# A helical minibinder against an ECF-type sigma factor from Cytophagales

The binder covered two largely helical surfaces of its target, an RNA polymerase ECF-type sigma factor from Cytophagales. Helices 1 and 2 of the 81-residue binder lay on the N-terminal region, where hydrophobic side chains adjoined an acidic patch. Helix 3 reached from that region onto a mostly hydrophobic face of the C-terminal region. All structures and outcomes were computed, so every effect on binding should be read as a prediction.

Target sequence: MKSKEKEFLDLIAKHQKIIHKVCHLYTDNQDDHEDLFQEILLQLWQGYPRFKGDAKVTTWMYRVSLYTAISSIKKKHKRKEEAIYIQEQEQIEKTDPYEFENLRAAIDTLSETDKALVMLYLEEKSYKETADIMGMTESNVGVKLNRIKKKLKEILIAQ

Starting binder sequence: DEEEEEMEYLIKELVELVIKYSSVRKEYEEDGEGFMTEEEYKEIMRMYRRKYRRVVRKLGSLISGNDFSDFLYRLGEWIIE

In silico complex, binder last:
Amino acid sequence: MKSKEKEFLDLIAKHQKIIHKVCHLYTDNQDDHEDLFQEILLQLWQGYPRFKGDAKVTTWMYRVSLYTAISSIKKKHKRKEEAIYIQEQEQIEKTDPYEFENLRAAIDTLSETDKALVMLYLEEKSYKETADIMGMTESNVGVKLNRIKKKLKEILIAQ
Amino acid sequence: DEEEEEMEYLIKELVELVIKYSSVRKEYEEDGEGFMTEEEYKEIMRMYRRKYRRVVRKLGSLISGNDFSDFLYRLGEWIIE
Repeated sequence: MKSKEKEFLDLIAKHQKIIHKVCHLYTDNQDDHEDLFQEILLQLWQGYPRFKGDAKVTTWMYRVSLYTAISSIKKKHKRKEEAIYIQEQEQIEKTDPYEFENLRAAIDTLSETDKALVMLYLEEKSYKETADIMGMTESNVGVKLNRIKKKLKEILIAQ
Repeated sequence: DEEEEEMEYLIKELVELVIKYSSVRKEYEEDGEGFMTEEEYKEIMRMYRRKYRRVVRKLGSLISGNDFSDFLYRLGEWIIE
């Protein structure tokens, strides 16, 4: 195994949970999760030679993973409109513990960008890191997070 | 220990599959029919996807704790205050 391949392997072994978390956020079934996981891993591998260590490696991994996931949703949304599915209505992939069903439903009301903002915030990325990843200002990150929190409160309390 | 060793093995398999997949795709995009036919390319890429899915499924069954459940728990705490 080449030196770069070994470095990449060690990186994935240490941080692969980042990829799983992003996949869970943006998919609702095991097949889509596995497909997204593969695509993220591929994008990380292809981008790894150009990663210069100018940011934390986990910040870079979140950037690649979230961008890949959001791009994948756009492509899948397009195909889903054309190929009205038959099978995936079982919702088995959404059966987290009972009290998490309401939280999952609430977060699913958010735009793909807003989902990413919440994830980065709860994964303790700074407003500066989050702004850089999402291509927005730090002020906008703060304003949007406040708006999202109020929206989620209304959804969860109104029930 | 044994679960950690199995996870390391499965992650190694995933990385090797991704590297091979990336290499085959790059060669086909550069040389096309000089490398293999479109039908051969599609078949080998489907084979890689099936192998990849099998390994990811095994890895998923070994991951203790649901990291997304932890994320949802922290989301709930954030919403409450």

Each mutant was built on and compared with the parent, meaning the best design up to that point.

## Helix 1 beside target L42 and W45

With V18W, predicted binding suffered. Binder V18 had rested against target L41, L42 and W45, but the tryptophan mutant could not be placed on the target with confidence. The site probably lacked room for an indole ring, although no reliable structure was available to show this. Valine was retained.

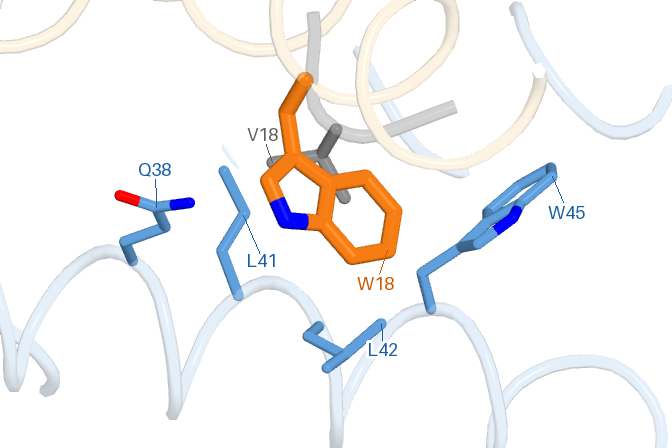
Binder V18W near target Q38, L41, L42 and W45, with the old side chain in gray, the new one in orange and target residues in blue. The close-ups each come from a single predicted structure, whose polar contacts are dashed; the text goes by what most predictions agree on, which may be fewer bonds.

Modeling suggested that, upon S22N, the binder retained its affinity for the target. Serine had only grazed target L42, W45 and Q46, whereas asparagine packed against L42 and W45 and hydrogen-bonded to Q46. A hydrogen bond at the edge of an interface may do little more than replace one to water. The substitution was not kept.

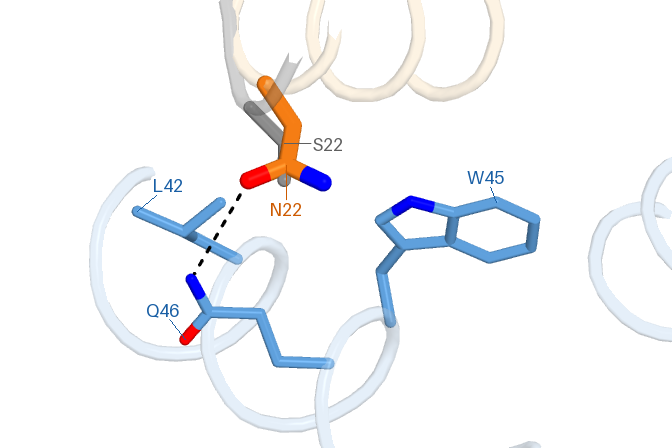
Binder S22N beside target L42, W45 and Q46.

## Helix 3 on the C-terminal region

The L72K mutant was predicted to bind about as tightly as the parent. Leucine had contacted target F100, L103 and R104, of which lysine kept only L103. Binder S69 and Y73 also lost target F100, and binder F71 lost target I107. The contacts did not explain why these losses were tolerated, and leucine stayed.

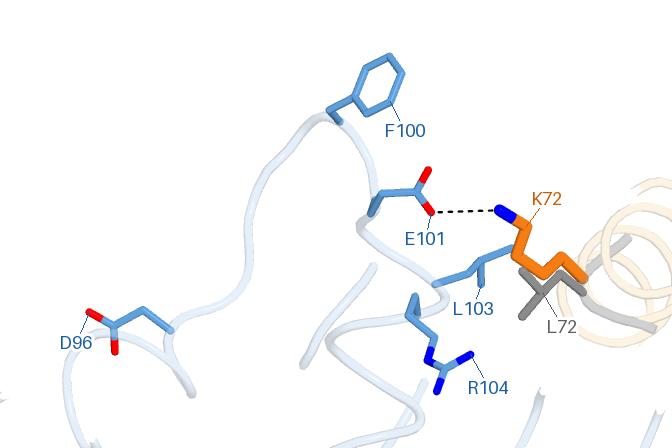
Binder L72K among target D96, F100, E101, L103 and R104.

The binder bearing I80L engaged the target more tightly than the parent did in the model. Isoleucine had made no persistent contact, but leucine reached target Y98, and binder Y52 gained a contact with target L41 elsewhere. Leucine branches farther from the backbone and suits a helix better, and either property may have helped it meet the aromatic ring. This mutant became the parent.

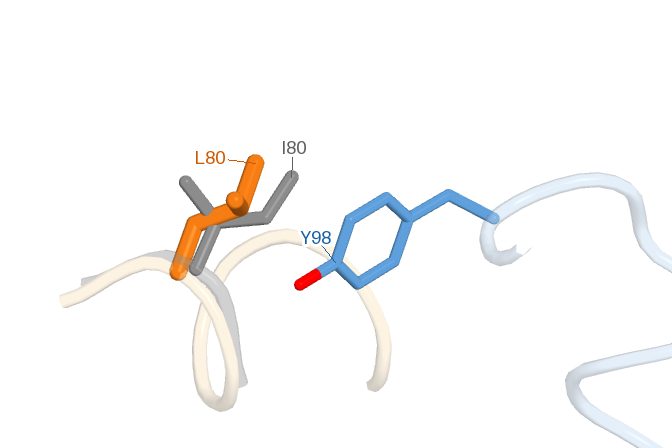
Binder I80L next to target Y98.

## Helices 1 and 2 around target H33 and F37

With I11V+G60Y, predicted binding improved greatly. Binder I11 had contacted target I12, A13 and Q16, and the smaller valine exchanged I12 for F37. Binder G60 had scarcely reached target H20, whereas tyrosine lay against target Q30 and H33. Binder M7 gained packing and a backbone hydrogen bond with target Q16, and binder K12 formed a salt bridge with target D10. Meanwhile, binder V18 lost target W45, and binder Y52 lost its packing and hydrogen bond with target F37.

Tyrosine plausibly covered surface that glycine had left bare, and valine may have let helix 1 settle differently. Neither was tested alone, so the gain belonged to the pair, and both were carried forward.

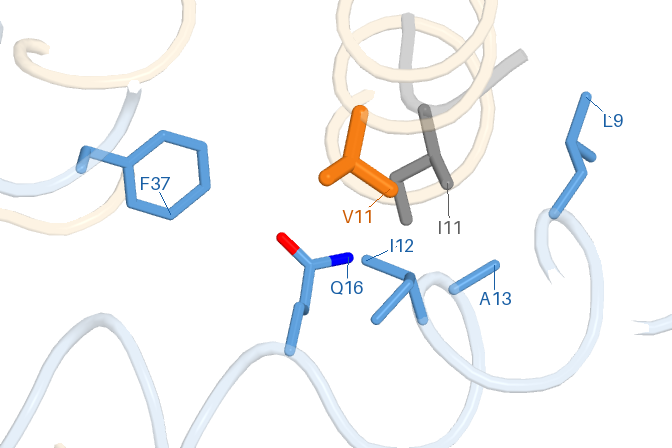
Binder I11V among target L9, I12, A13, Q16 and F37.

Modeling suggested that, upon V56F, the binder gained affinity for the target. Valine had contacted only target E34, while phenylalanine spanned H33, E34 and F37. The ring probably filled space between the helices and offered an aromatic partner to the histidine and phenylalanine. Binder V11 shifted from target A13 and F37 to I12. Binder Y52 and R53 gained packing against target E34, although Y52 lost a hydrogen bond to its backbone. This mutant became the parent.

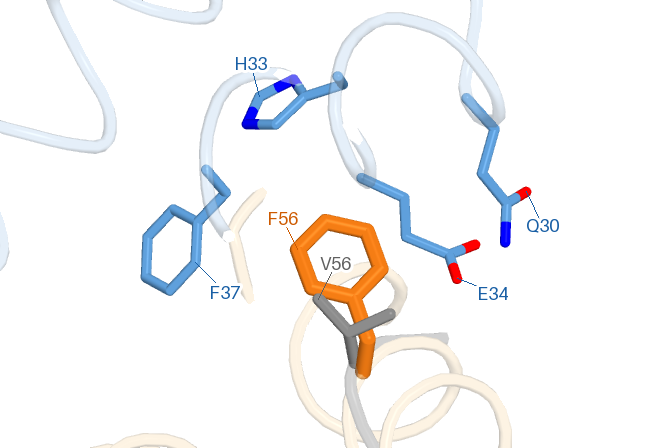
Binder V56F facing target Q30, H33, E34 and F37.

## Helix 1 near target A13 and the two ends of helix 3

The E8A+D67Y mutant was predicted to bind about as tightly as the parent. Binder E8 had packed against target A13, and alanine only brushed A13 and Q16. Binder D67 had lain against target K17 and K21, forming a salt bridge with K17, whereas tyrosine packed against K17 and H20 without a charge pair. Binder V11 regained target A13 and F37. New packing may have offset the lost salt bridge, but the separate effects were unresolved. Neither substitution was kept.

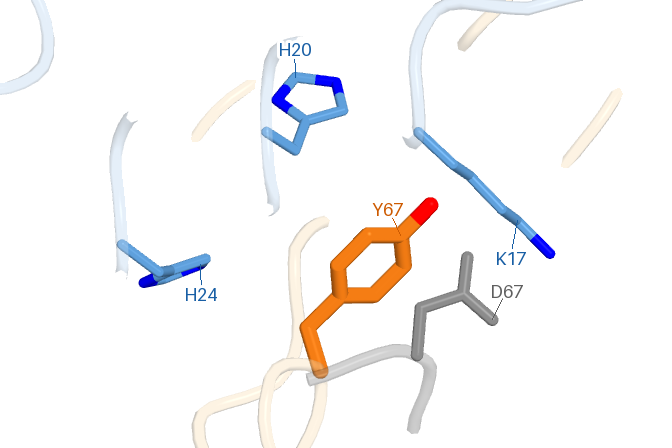
Binder D67Y near target K17, H20 and H24, with the old binder superimposed on the new pose.

The binder bearing I79Q engaged the target about as tightly as the parent did in the model. Isoleucine had contacted target L152 and K153, and glutamine contacted L156 instead. Binder L80 lost target Y98, and the backbone hydrogen bond between binder M7 and target Q16 disappeared. Near the end of the helix, a polar amide may have stayed within reach of water. Isoleucine was retained.

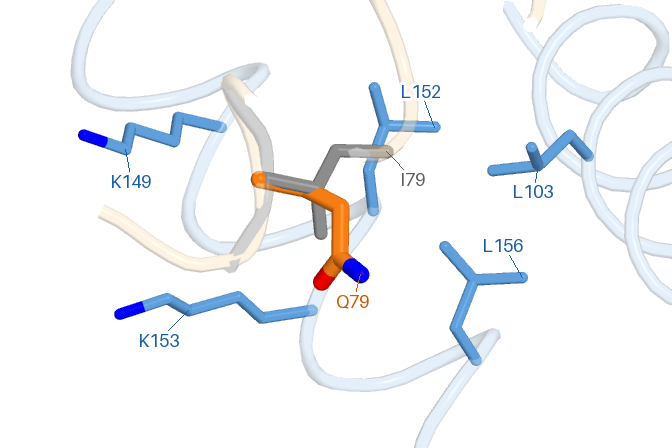
Binder I79Q among target L103, K149, L152, K153 and L156.

With F68T, predicted binding was essentially unaffected. Phenylalanine had bridged the two target regions through H24, L25 and R104, whereas threonine made only glancing contact with H24. The M7 hydrogen bond was again lost, but binder R74 no longer lay close to the like-charged target K21. Relief of that repulsion could have compensated in part for the missing ring. The parent was unchanged.

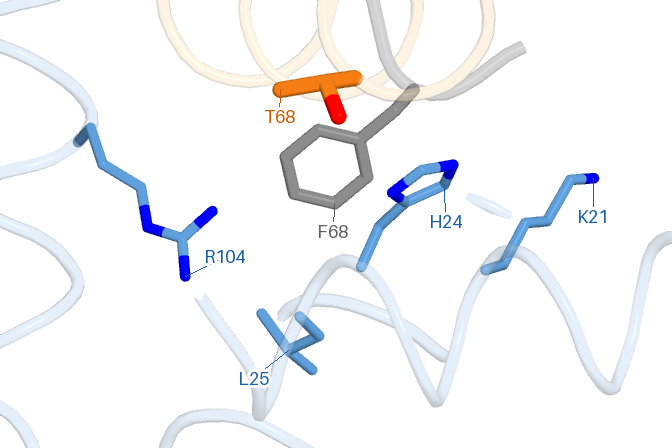
Binder F68T near target K21, H24, L25 and R104.

## Helix 2 beside target D35 and Q38

Modeling suggested that, upon Y52F, the binder retained its affinity for the target. Tyrosine had packed against target E34 and Q38 and hydrogen-bonded to the Q38 backbone. Phenylalanine lost that bond but kept both packing partners and added target L41. The M7 hydrogen bond was also absent. The hydroxyl therefore appeared dispensable as long as the ring remained. Tyrosine stayed.

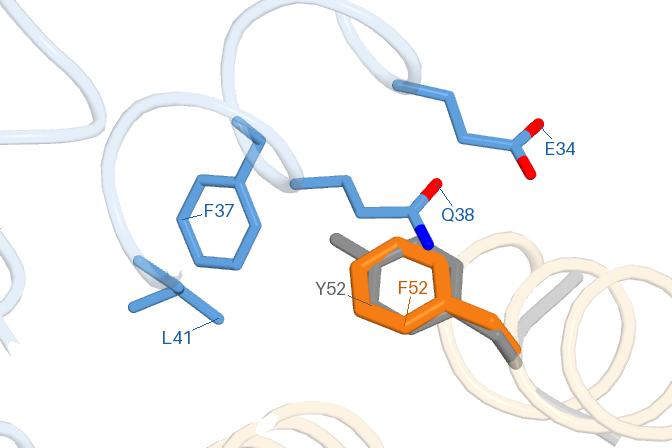
Binder Y52F beside target E34, F37, Q38 and L41.

The R49E mutant was predicted to bind about as tightly as the parent. Arginine had formed a salt bridge with target D35, and glutamate made no lasting contact. The bridge was probably exposed and worth little, and the new carboxylate may have avoided repulsion by pointing into solvent. The substitution was not kept.

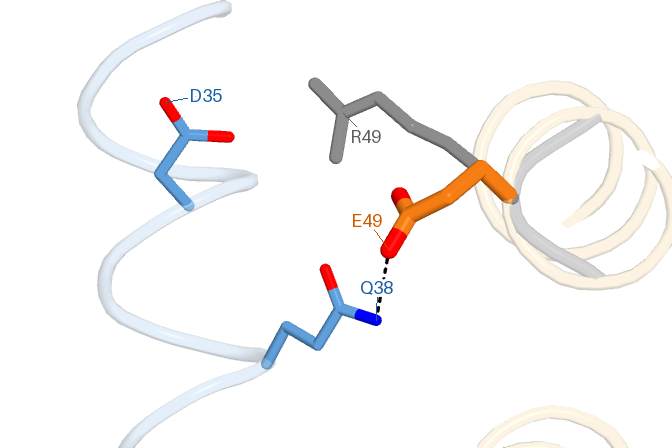
Binder R49E near target D35 and Q38.

## The C-terminal contacts and the edges of helices 1 and 2

The binder bearing L80F engaged the target about as tightly as the parent did in the model. Leucine had by then come to contact target Y98 and I157. Phenylalanine kept both and added P97, K153 and L156, while binder V11 regained target A13. Leucine may already have supplied the useful hydrophobic contact here, leaving little for a broader side chain to add. It was retained.

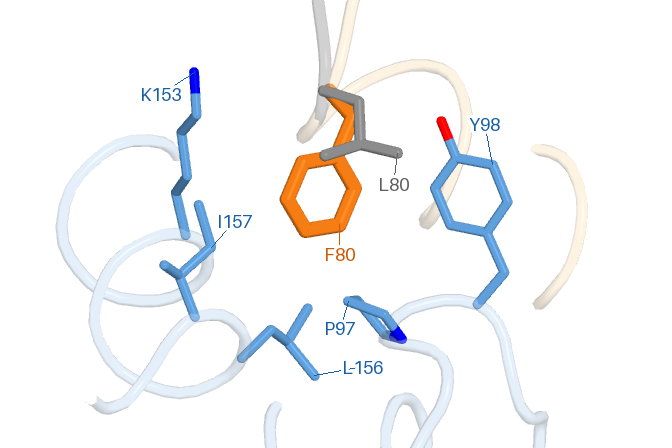
Binder L80F among target P97, Y98, K153, L156 and I157.

With Y21I, predicted binding was about the same. Binder Y21 had only skimmed target L42 in the parent, and isoleucine skimmed Q38. Binder V11 moved from target I12 to A13 and F37. Position 21 appeared too peripheral for this exchange to matter, and the parent stood.

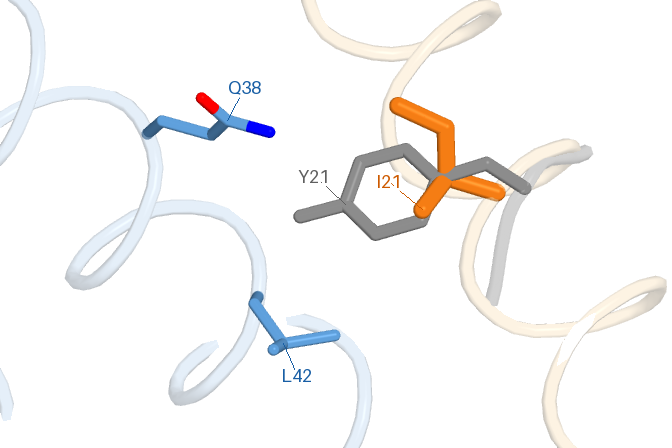
Binder Y21I near target Q38 and L42.

Modeling suggested that, upon E81W, the binder retained its affinity for the target. The terminal glutamate had been in marginal contact with target K149 and K153. Tryptophan made a backbone hydrogen bond with K149, while the M7 hydrogen bond was lost. The indole found no steady packing partner, which may explain the lack of benefit. The substitution was not kept.

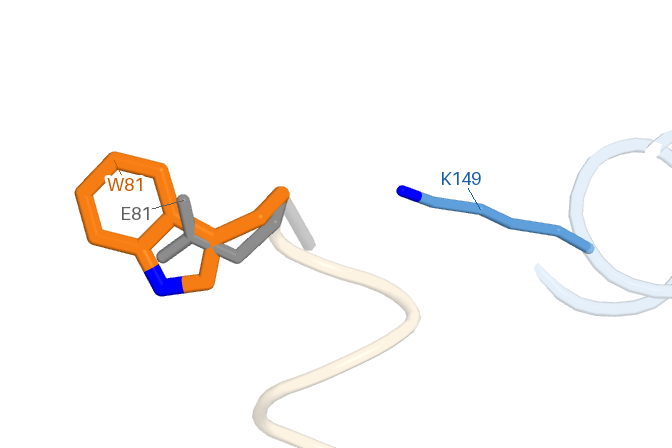
Binder E81W next to target K149.

The R57M+F71L mutant was predicted to bind about as tightly as the parent. At binder position 57, both arginine and methionine merely grazed target Q30. Binder F71 had packed against target I107, M119 and L122, whereas leucine contacted L122 and E123. Binder W78 also lost target L145. The remaining hydrophobic contacts of helix 3 may have been sufficient, although neither substitution was examined alone. Neither was carried forward.

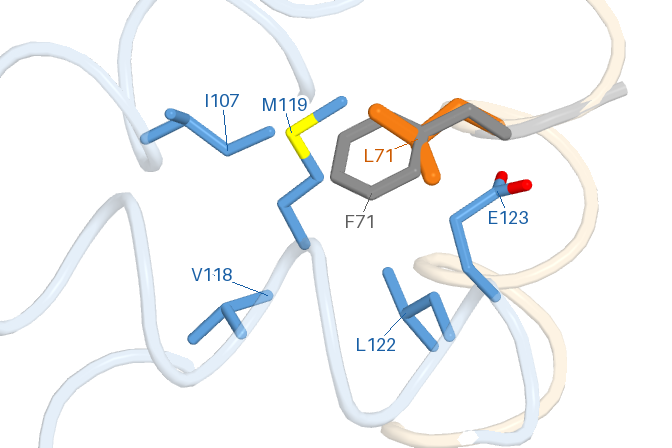
Binder F71L among target I107, V118, M119, L122 and E123.

The binder bearing Y21R engaged the target about as tightly as the parent did in the model. Like isoleucine, arginine traded a faint contact with target L42 for one with Q38, and binder V11 shifted in the same way. Similar results for aromatic, aliphatic and charged side chains suggested that this position contributed little. Tyrosine stayed.

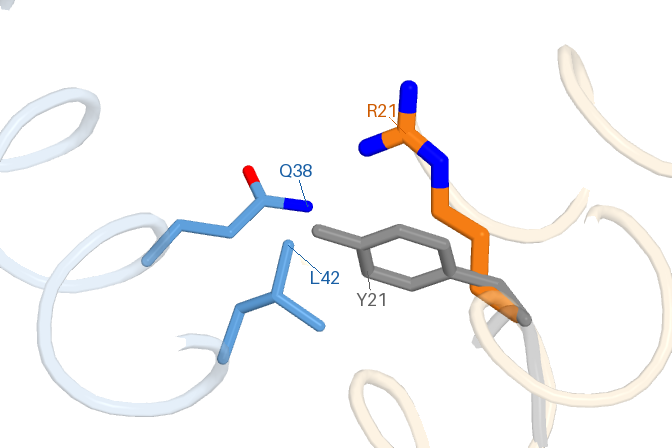
Binder Y21R near target Q38 and L42.

## Polar contacts of helices 1 and 2

With K12L+Y52R, predicted binding suffered. Leucine at binder position 12 preserved the packing against target L9 and A13 but lost the salt bridge with D10. Arginine at position 52 replaced the tyrosine packing on target E34 with salt bridges to E34 and D35, and it still packed against and hydrogen-bonded to Q38. Binder V11 regained target F37, and binder R53 gained a backbone hydrogen bond with target E34.

The new charge pairs may not have repaid the loss of the ring and the cost of stripping water from arginine. The missing D10 bridge could equally have been responsible, since the substitutions were not separated. Both were discarded.

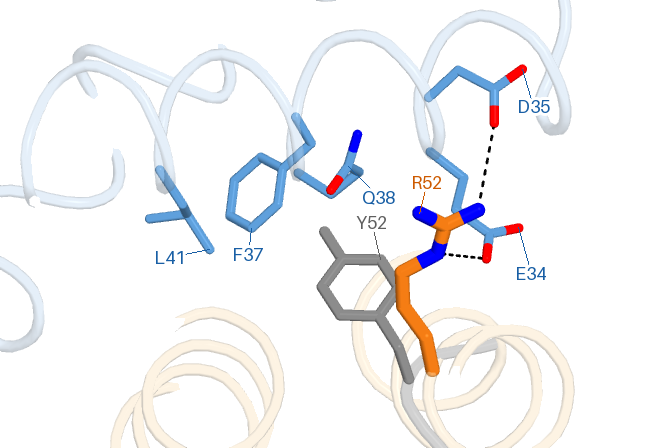
Binder Y52R beside target E34, D35, F37, Q38 and L41.

Modeling suggested that, upon E8D+Y21P, the binder retained its affinity for the target. Aspartate kept the glutamate's contact with target A13 and added a hydrogen bond to target Q16, which binder M7 no longer contacted. Proline gave up the faint tyrosine contact with target L42. Binder R49 gained a hydrogen bond to target Q38, and binder Y52 gained one to the target E34 backbone. Proline usually disrupts a helix, so its apparent tolerance deserved caution. Neither substitution was kept.

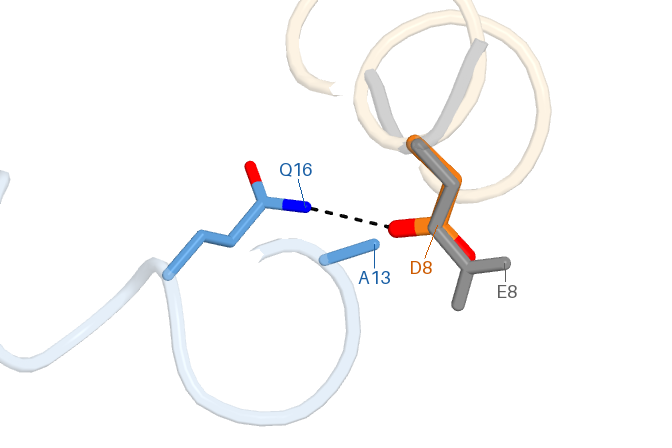
Binder E8D next to target A13 and Q16.

## The interface as a whole

The best design carried I11V+V56F+G60Y+I80L. Its interface was modeled with confidence, and it was predicted to bind far more tightly than the starting design.

Final binder sequence: DEEEEEMEYLVKELVELVIKYSSVRKEYEEDGEGFMTEEEYKEIMRMYRRKYRRVFRKLYSLISGNDFSDFLYRLGEWILE

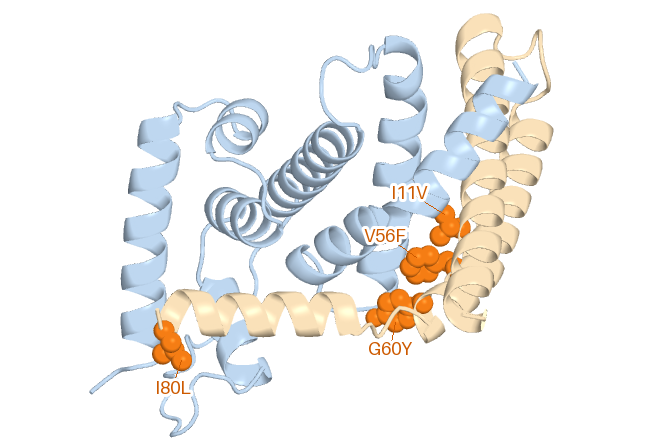
The final complex, with the target in pale blue, the binder in pale orange and the side chains that differ from the start as orange spheres.

On the N-terminal region, the predictions favored compact hydrophobic residues in helix 1 and aromatic rings in helix 2. Binder V11, V15, V18 and I19 covered target F8, L9, I12, L41, L42 and W45. Binder F56 lay across target H33, E34 and F37, with binder Y60 against target Q30 and H33, although the benefits of Y60 and V11 were seen only together. Binder position 52 accepted either tyrosine or phenylalanine.

On the C-terminal region, the predictions favored leucine or phenylalanine over isoleucine at binder position 80, facing target Y98. Binder F71, L72, L75 and W78 covered the face around target L103, I107 and L122, and binder R74 paired with target E123. Positions 74, 75 and 78 were never varied, so their importance rested on contacts alone, while 68, 71, 72 and 79 tolerated the replacements tried.

The predictions argued against tryptophan at binder position 18 and against combining leucine at 12 with arginine at 52. Changes at the peripheral positions 21, 22, 49 and 81 brought no predicted benefit, even when they added a hydrogen bond. Overall, the models favored covering open target surface with nonpolar or aromatic side chains sized to the available space.